Target, a DUF1905 domain-containing protein from Micrococcales: MEALEHTFSTVLVGDMGPHRWTCAIVEGSPEILGTGKAVRVRADIDGVITLTSLLPYRGRHMLPVKQAILNEIGKTAGDTVRVTIIGA

Starting design, a 78-residue minibinder: NNFHFNFEGMDLTDDEFYSIAGKIYNLMIENPDKKDELLKEVRKLAKAWSGDSAIADDFADRMRDSVDKRLAELRAAQ

All structures here are modelled and all effects on binding are predicted from them, with nothing measured.

The site spans target strands carrying Trp21, Arg40, Thr52, Ser53, Leu55 and Pro56, and a loop carrying Pro18 and His19. Binder helix 3 lies across the strands, helix 1 reaches Pro56 and the loop, and helix 2 contributes Trp49.

## Variant 1: S19E

Binder Ser19, in helix 1, has no consistent contact with the target. Status of S19E: predicted affinity is about that of the starting design. The glutamate finds no partner either, which probably explains why its charge matters little. Ser19 stays.

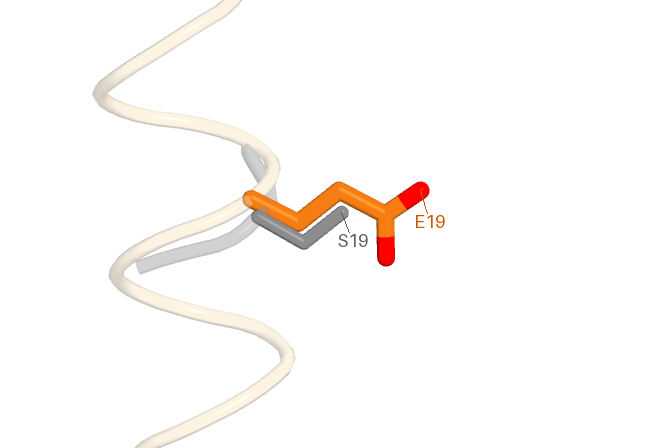
Close-up of S19E, with the old side chain gray and the new one orange; target residues, blue in these views, are too distant to appear here. These views use one predicted model apiece and draw its polar contacts as dashes; only those that persist from model to model count as bonds in the text.

## Variant 2: I24L

Binder Ile24, also in helix 1, does not engage the target. Effect on affinity, I24L: essentially none expected. Leucine is similarly hydrophobic and likewise makes no lasting contact. The mutation is not kept.

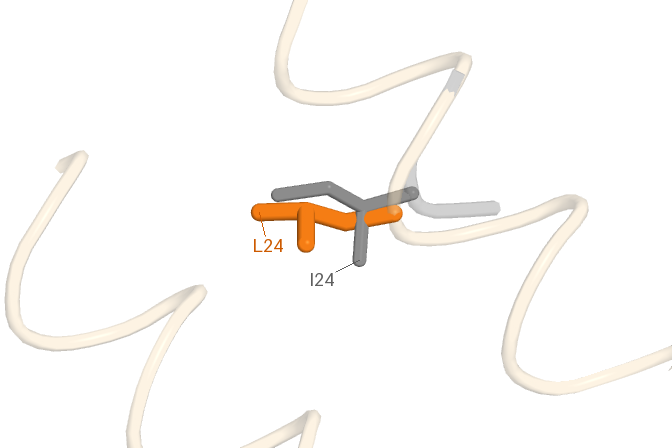
Close-up of I24L, with no target residue near enough to draw.

## Variant 3: D14I

Binder Asp14, in helix 1, rests against target Pro56. The predicted effect of D14I on binding is strongly unfavorable. The variant has no reliably modelled binding position, so its contacts cannot be read. A branched hydrophobic side chain may be a poor substitute for a small charged one here. Asp14 stays.

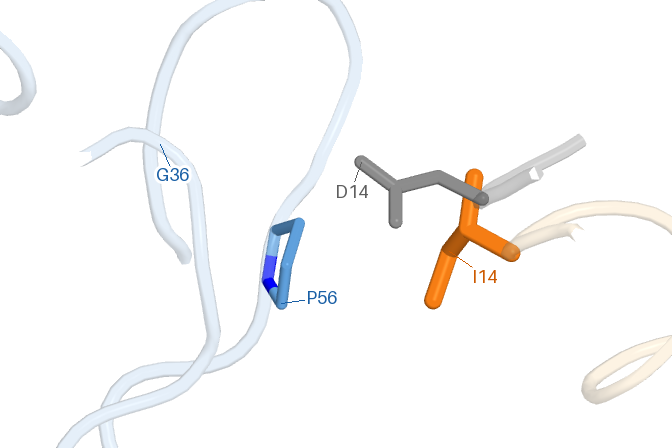
Close-up of D14I with target Gly36 and Pro56.

## Variant 4: Y18F

Binder Tyr18, in helix 1, hydrogen-bonds to the backbone of target Pro56 and touches target Met62. Predicted binding, given Y18F, stays about level. Phenylalanine keeps the Met62 contact but lacks the hydroxyl for the hydrogen bond. Binder Asp58 loses its salt bridge to target Arg40, while binder Ala54 and Ser66 gain packing against target Arg40 and His19, respectively, perhaps compensating. Tyr18 stays.

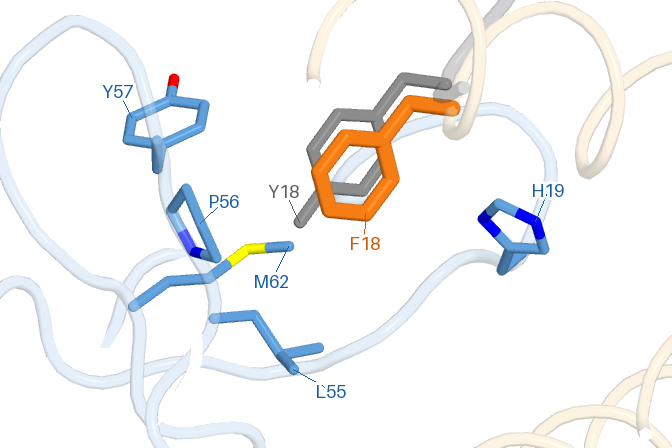
Close-up of Y18F with target His19, Pro56 and Met62.

## Variant 5: F17L

Binder Phe17, in helix 1, makes no persistent target contact. With F17L, the complex is predicted to form more readily. Leucine has no steady partner on the target either, but binder Ala54 now meets target Arg40, and binder Met63 meets target Trp21. The benefit seems indirect, possibly because a smaller side chain lets the helices settle differently. This becomes the best design so far.

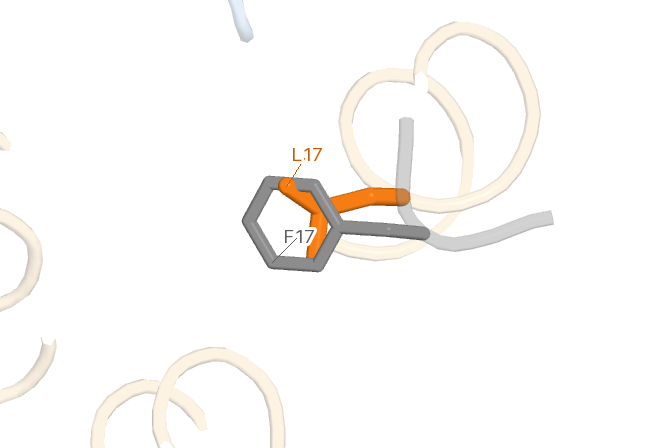
Close-up of F17L, with no target residue within drawing range.

## Variant 6: M63W

Binder Met63, in helix 3, lies against target Pro18 and Trp21. Status of M63W: predicted affinity is diminished versus the best design so far. Tryptophan keeps Trp21 but trades Pro18 for target His19. Helix 1 loses three links: binder Asp15's salt bridge to target Arg58, binder Ala21's contact with target Pro18, and binder Tyr25's hydrogen bond to target His19. The bulky ring may shift the target loop relative to that helix. Met63 stays.

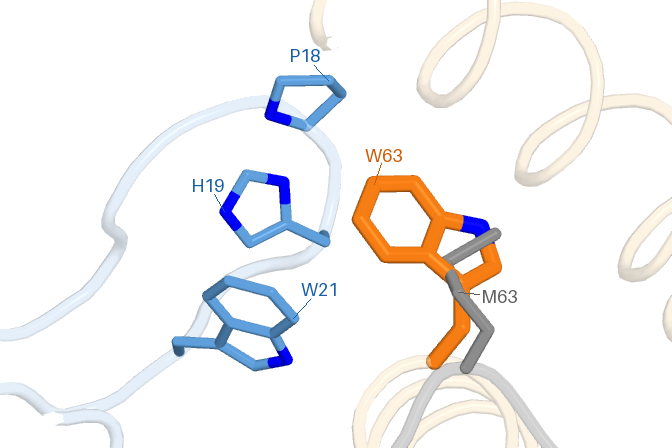
Close-up of M63W with target Pro18, His19 and Trp21.

## Variant 7: D58N

Binder Asp58, in helix 3, hydrogen-bonds to target Ser53. Predicted effect on affinity, D58N: detrimental. Asparagine preserves that bond, but binder Arg62 loses its hydrogen bond to the backbone of target Pro64. Since the side chain's shape hardly changes, the missing negative charge near target Arg40 is a plausible cause. The mutation is dropped.

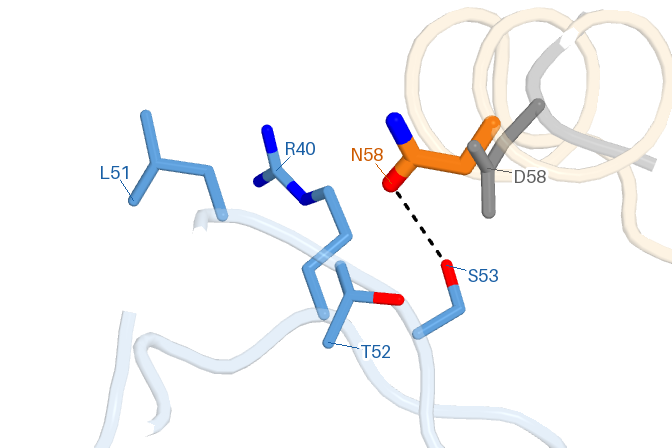
Close-up of D58N with target Arg40, Thr52 and Ser53.

## Variant 8: Y18F

Y18F returns, now alongside F17L, where binder Tyr18 touches target Pro18 and Met62 and bonds to the Pro56 backbone. The computed call on binding is strongly unfavorable. Phenylalanine retains only Met62. Binder Phe59 and Met63 also lose target Pro18, and binder Tyr25 loses its bond to target His19. The same mutation is neutral in the starting design, so the hydroxyl's value appears to depend on the surrounding packing. Tyr18 stays.

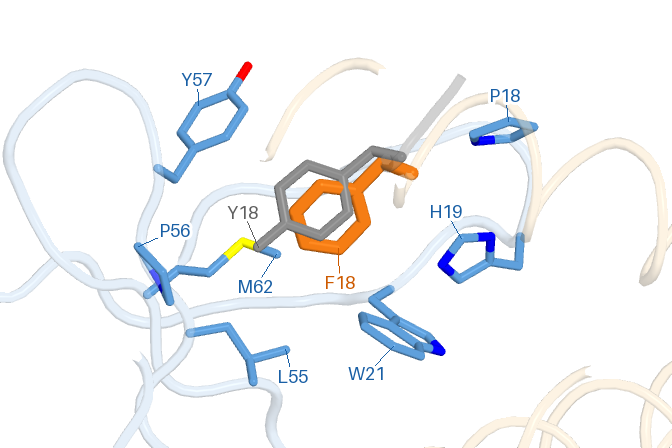
Close-up of Y18F with target Pro18, His19, Pro56 and Met62.

## Variant 9: F59W

Binder Phe59, in helix 3, sits among target Pro18, Trp21 and Leu55. Predicted binding, given F59W, drops sharply. Tryptophan keeps Trp21 and Leu55 but gives up Pro18, and the same three helix 1 links disappear as with M63W. The space probably suits a single ring better than a double one. Phe59 stays.

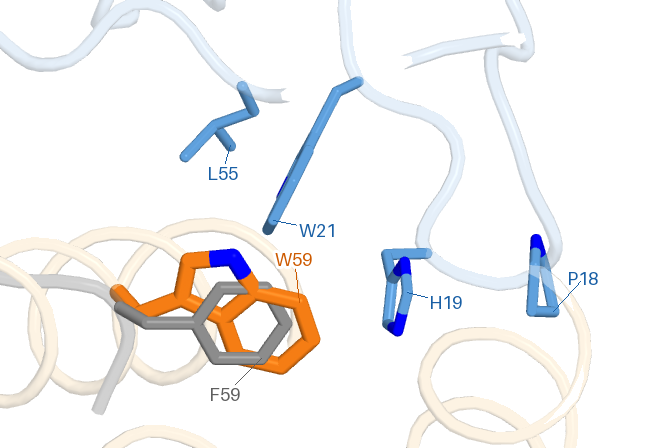
Close-up of F59W with target Pro18, Trp21 and Leu55.

## Variant 10: G22W

Binder Gly22, in helix 1, only grazes target Pro18. If the binder undergoes G22W, its complex is expected to form far less readily. Tryptophan does pack against Pro18, but binder Ala21 loses that contact, and the polar links from binder Asp15 and Tyr25 break again. The large side chain likely wedges helix 1 away from the target. Gly22 stays.

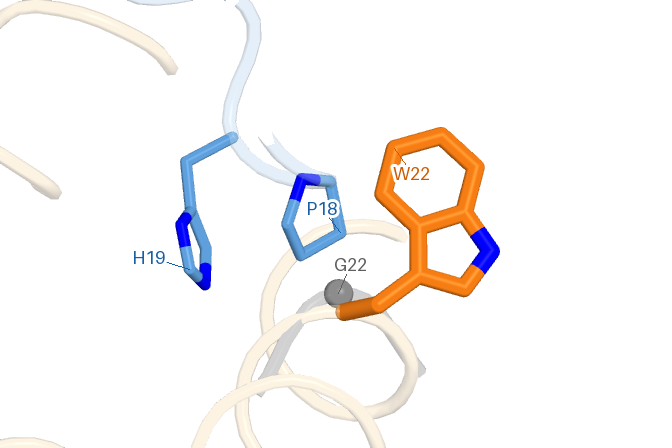
Close-up of G22W with target Pro18 and His19.

## Variant 11: D58L

This mutation replaces binder Asp58, the hydrogen-bond partner of target Ser53, with a nonpolar residue. Status of D58L: modelled affinity is lower than in the best design so far. Leucine touches target Thr52 and Ser53, but the hydrogen bond is gone. Binder Arg62 loses its bond to target Thr52, and binder Asp15 its salt bridge. Together with D58N, this suggests that the carboxylate itself matters. Asp58 stays.

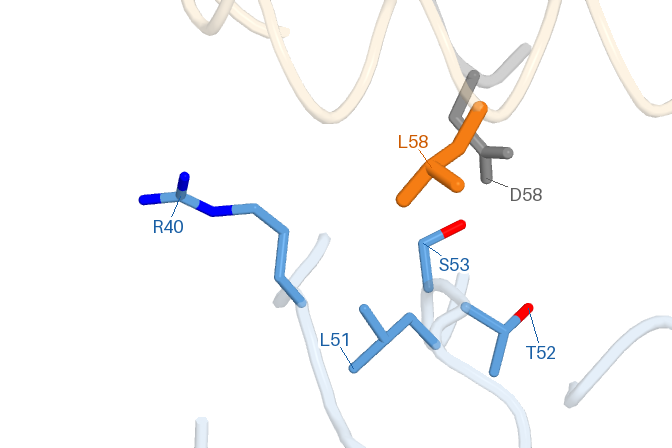
Close-up of D58L with target Arg40, Thr52 and Ser53.

## Variant 12: Y18I

Binder Tyr18 spans target Pro18, Met62 and the Pro56 backbone. For Y18I, the predicted call on binding is unfavorable. Isoleucine reaches only Pro18, which binder Ala21 and Phe59 no longer touch. Helix 3 gains other contacts, but they apparently cannot replace tyrosine's reach and hydroxyl. The mutation is dropped.

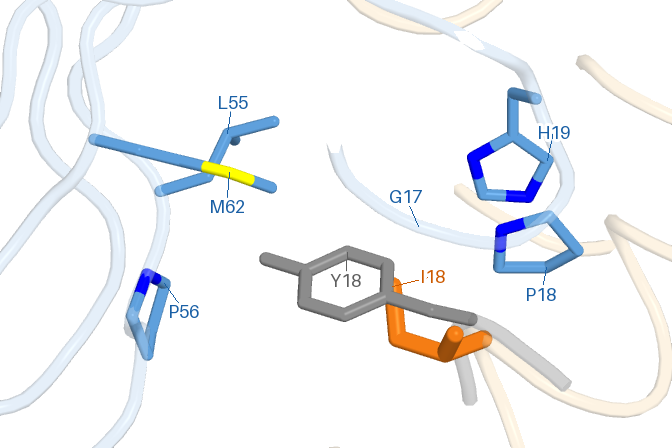
Close-up of Y18I with target Pro18, Pro56 and Met62.

## Variant 13: A54R

Binder Ala54, in helix 3, touches target Arg40. Predicted binding, given A54R, rises. Arginine still lies against Arg40, although this brings two positive charges close together. Binder Asp58 gains packing with target Thr52 and Ser53, and binder Asp65 with target Lys66, while binder Asp15, Tyr25 and Ile55 each lose an interaction. Helix 3 may sit more snugly, but the contacts do not clearly explain the gain. A54R joins F17L in the best design so far.

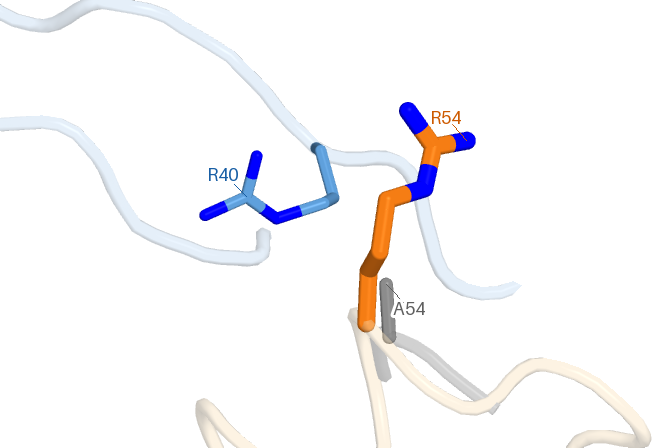
Close-up of A54R with target Arg40.

## Variant 14: Y18A

Binder Tyr18 still contacts target Pro18, Met62 and the Pro56 backbone. If the binder undergoes Y18A, its complex is predicted to form less readily. Alanine merely brushes target Pro18 and His19. Binder Ala21, Phe59 and Met63 all lose Pro18, while binder Ala21 and Gly22 pick up His19. Tyrosine seems to help position this loop in designs carrying F17L. Tyr18 stays.

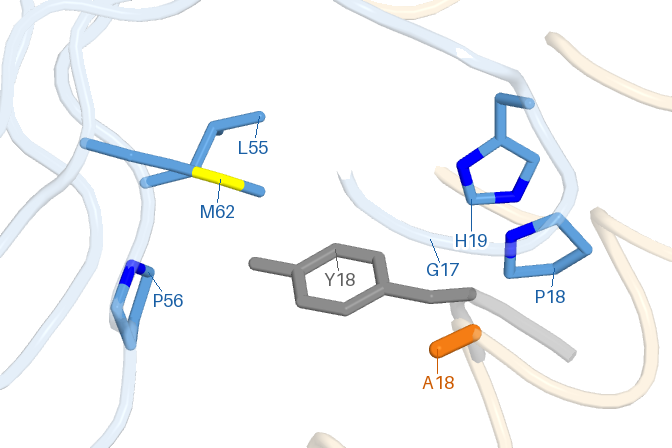
Close-up of Y18A with target Pro18, His19, Pro56 and Met62.

## Variant 15: D65G

Binder Asp65, in helix 3, leans on target Lys66 and hydrogen-bonds to the backbone of target Gln67. Status of D65G: computed affinity is diminished. Glycine maintains neither contact, and its flexibility may also weaken the helix. Asp65 stays.

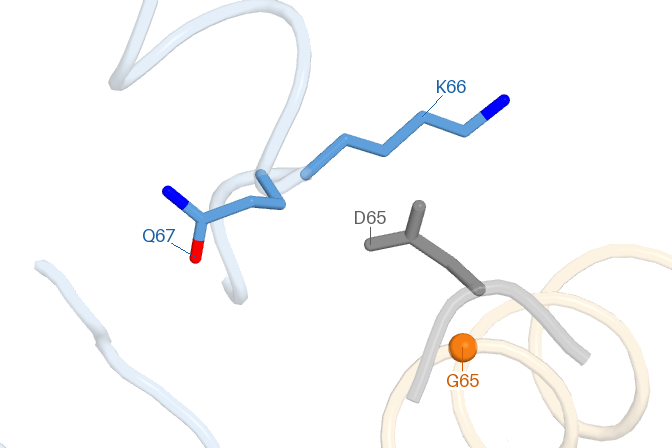
Close-up of D65G with target Lys66 and Gln67.

## Variant 16: R62H

Binder Arg62, in helix 3, lies against target Trp21, Pro64 and Lys66. Predicted effect on affinity, R62H: beneficial. Histidine keeps those contacts and adds a hydrogen bond to target Thr52 and, through its own backbone, another to Trp21. Binder Met63 gains contact with Trp21, and binder Ser66 bonds to the backbone of target His19. A compact, mostly neutral ring probably suits the neighborhood of Lys66 better than a long positive side chain. R62H is kept.

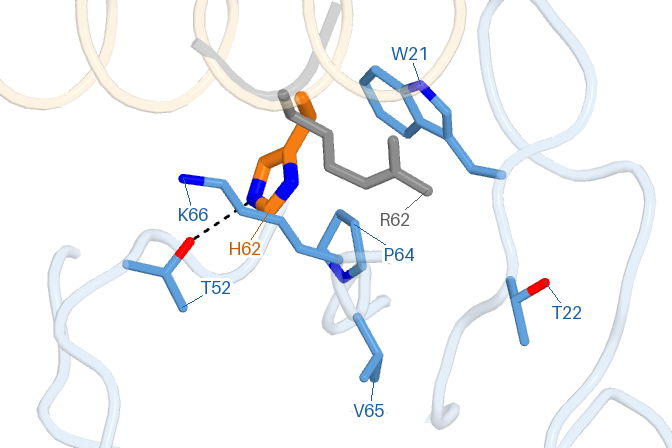
Close-up of R62H with target Trp21, Thr52, Pro64 and Lys66.

## Final design

The overall best carries F17L, A54R and R62H. Its interface is confidently modelled, and it is predicted to bind far better than the starting design.

Final sequence: NNFHFNFEGMDLTDDELYSIAGKIYNLMIENPDKKDELLKEVRKLAKAWSGDSRIADDFADHMRDSVDKRLAELRAAQ

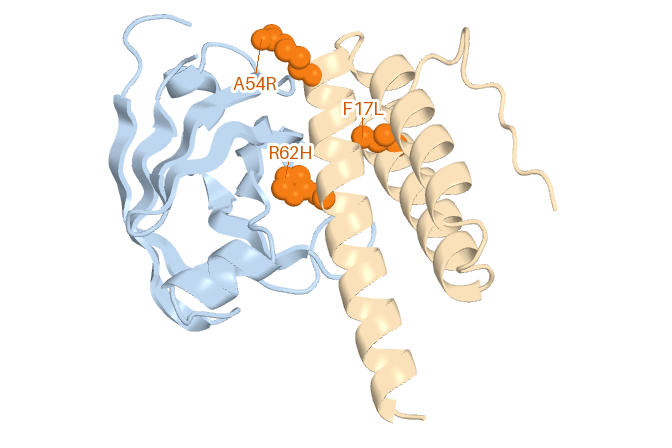
The final complex, with the target pale blue, the binder pale orange and the side chains that differ from the start as orange spheres.

## What this target wants

The predictions favor close packing without extra bulk around target Pro18 and Trp21. Binder Gly22, Phe59 and Met63 each fare better than tryptophan. Beside target Pro56, binder Asp14 is strongly preferred to isoleucine. Once Leu17 is present, binder position 18 does best with tyrosine, which offers both a ring and a hydroxyl.

Along binder helix 3, the predictions favor polar partners: Asp58 facing target Ser53 and Arg40, His62 by target Trp21 and Thr52, and Asp65 by target Lys66 and Gln67. Binder Leu17 and Arg54 are also favored, though the first makes no steady target contact and the second sits beside a like charge. The changes to avoid, by these predictions, are crowding the target's Pro18 loop, replacing the binder's aspartates at 14, 58 and 65 with uncharged residues, and trimming binder Tyr18.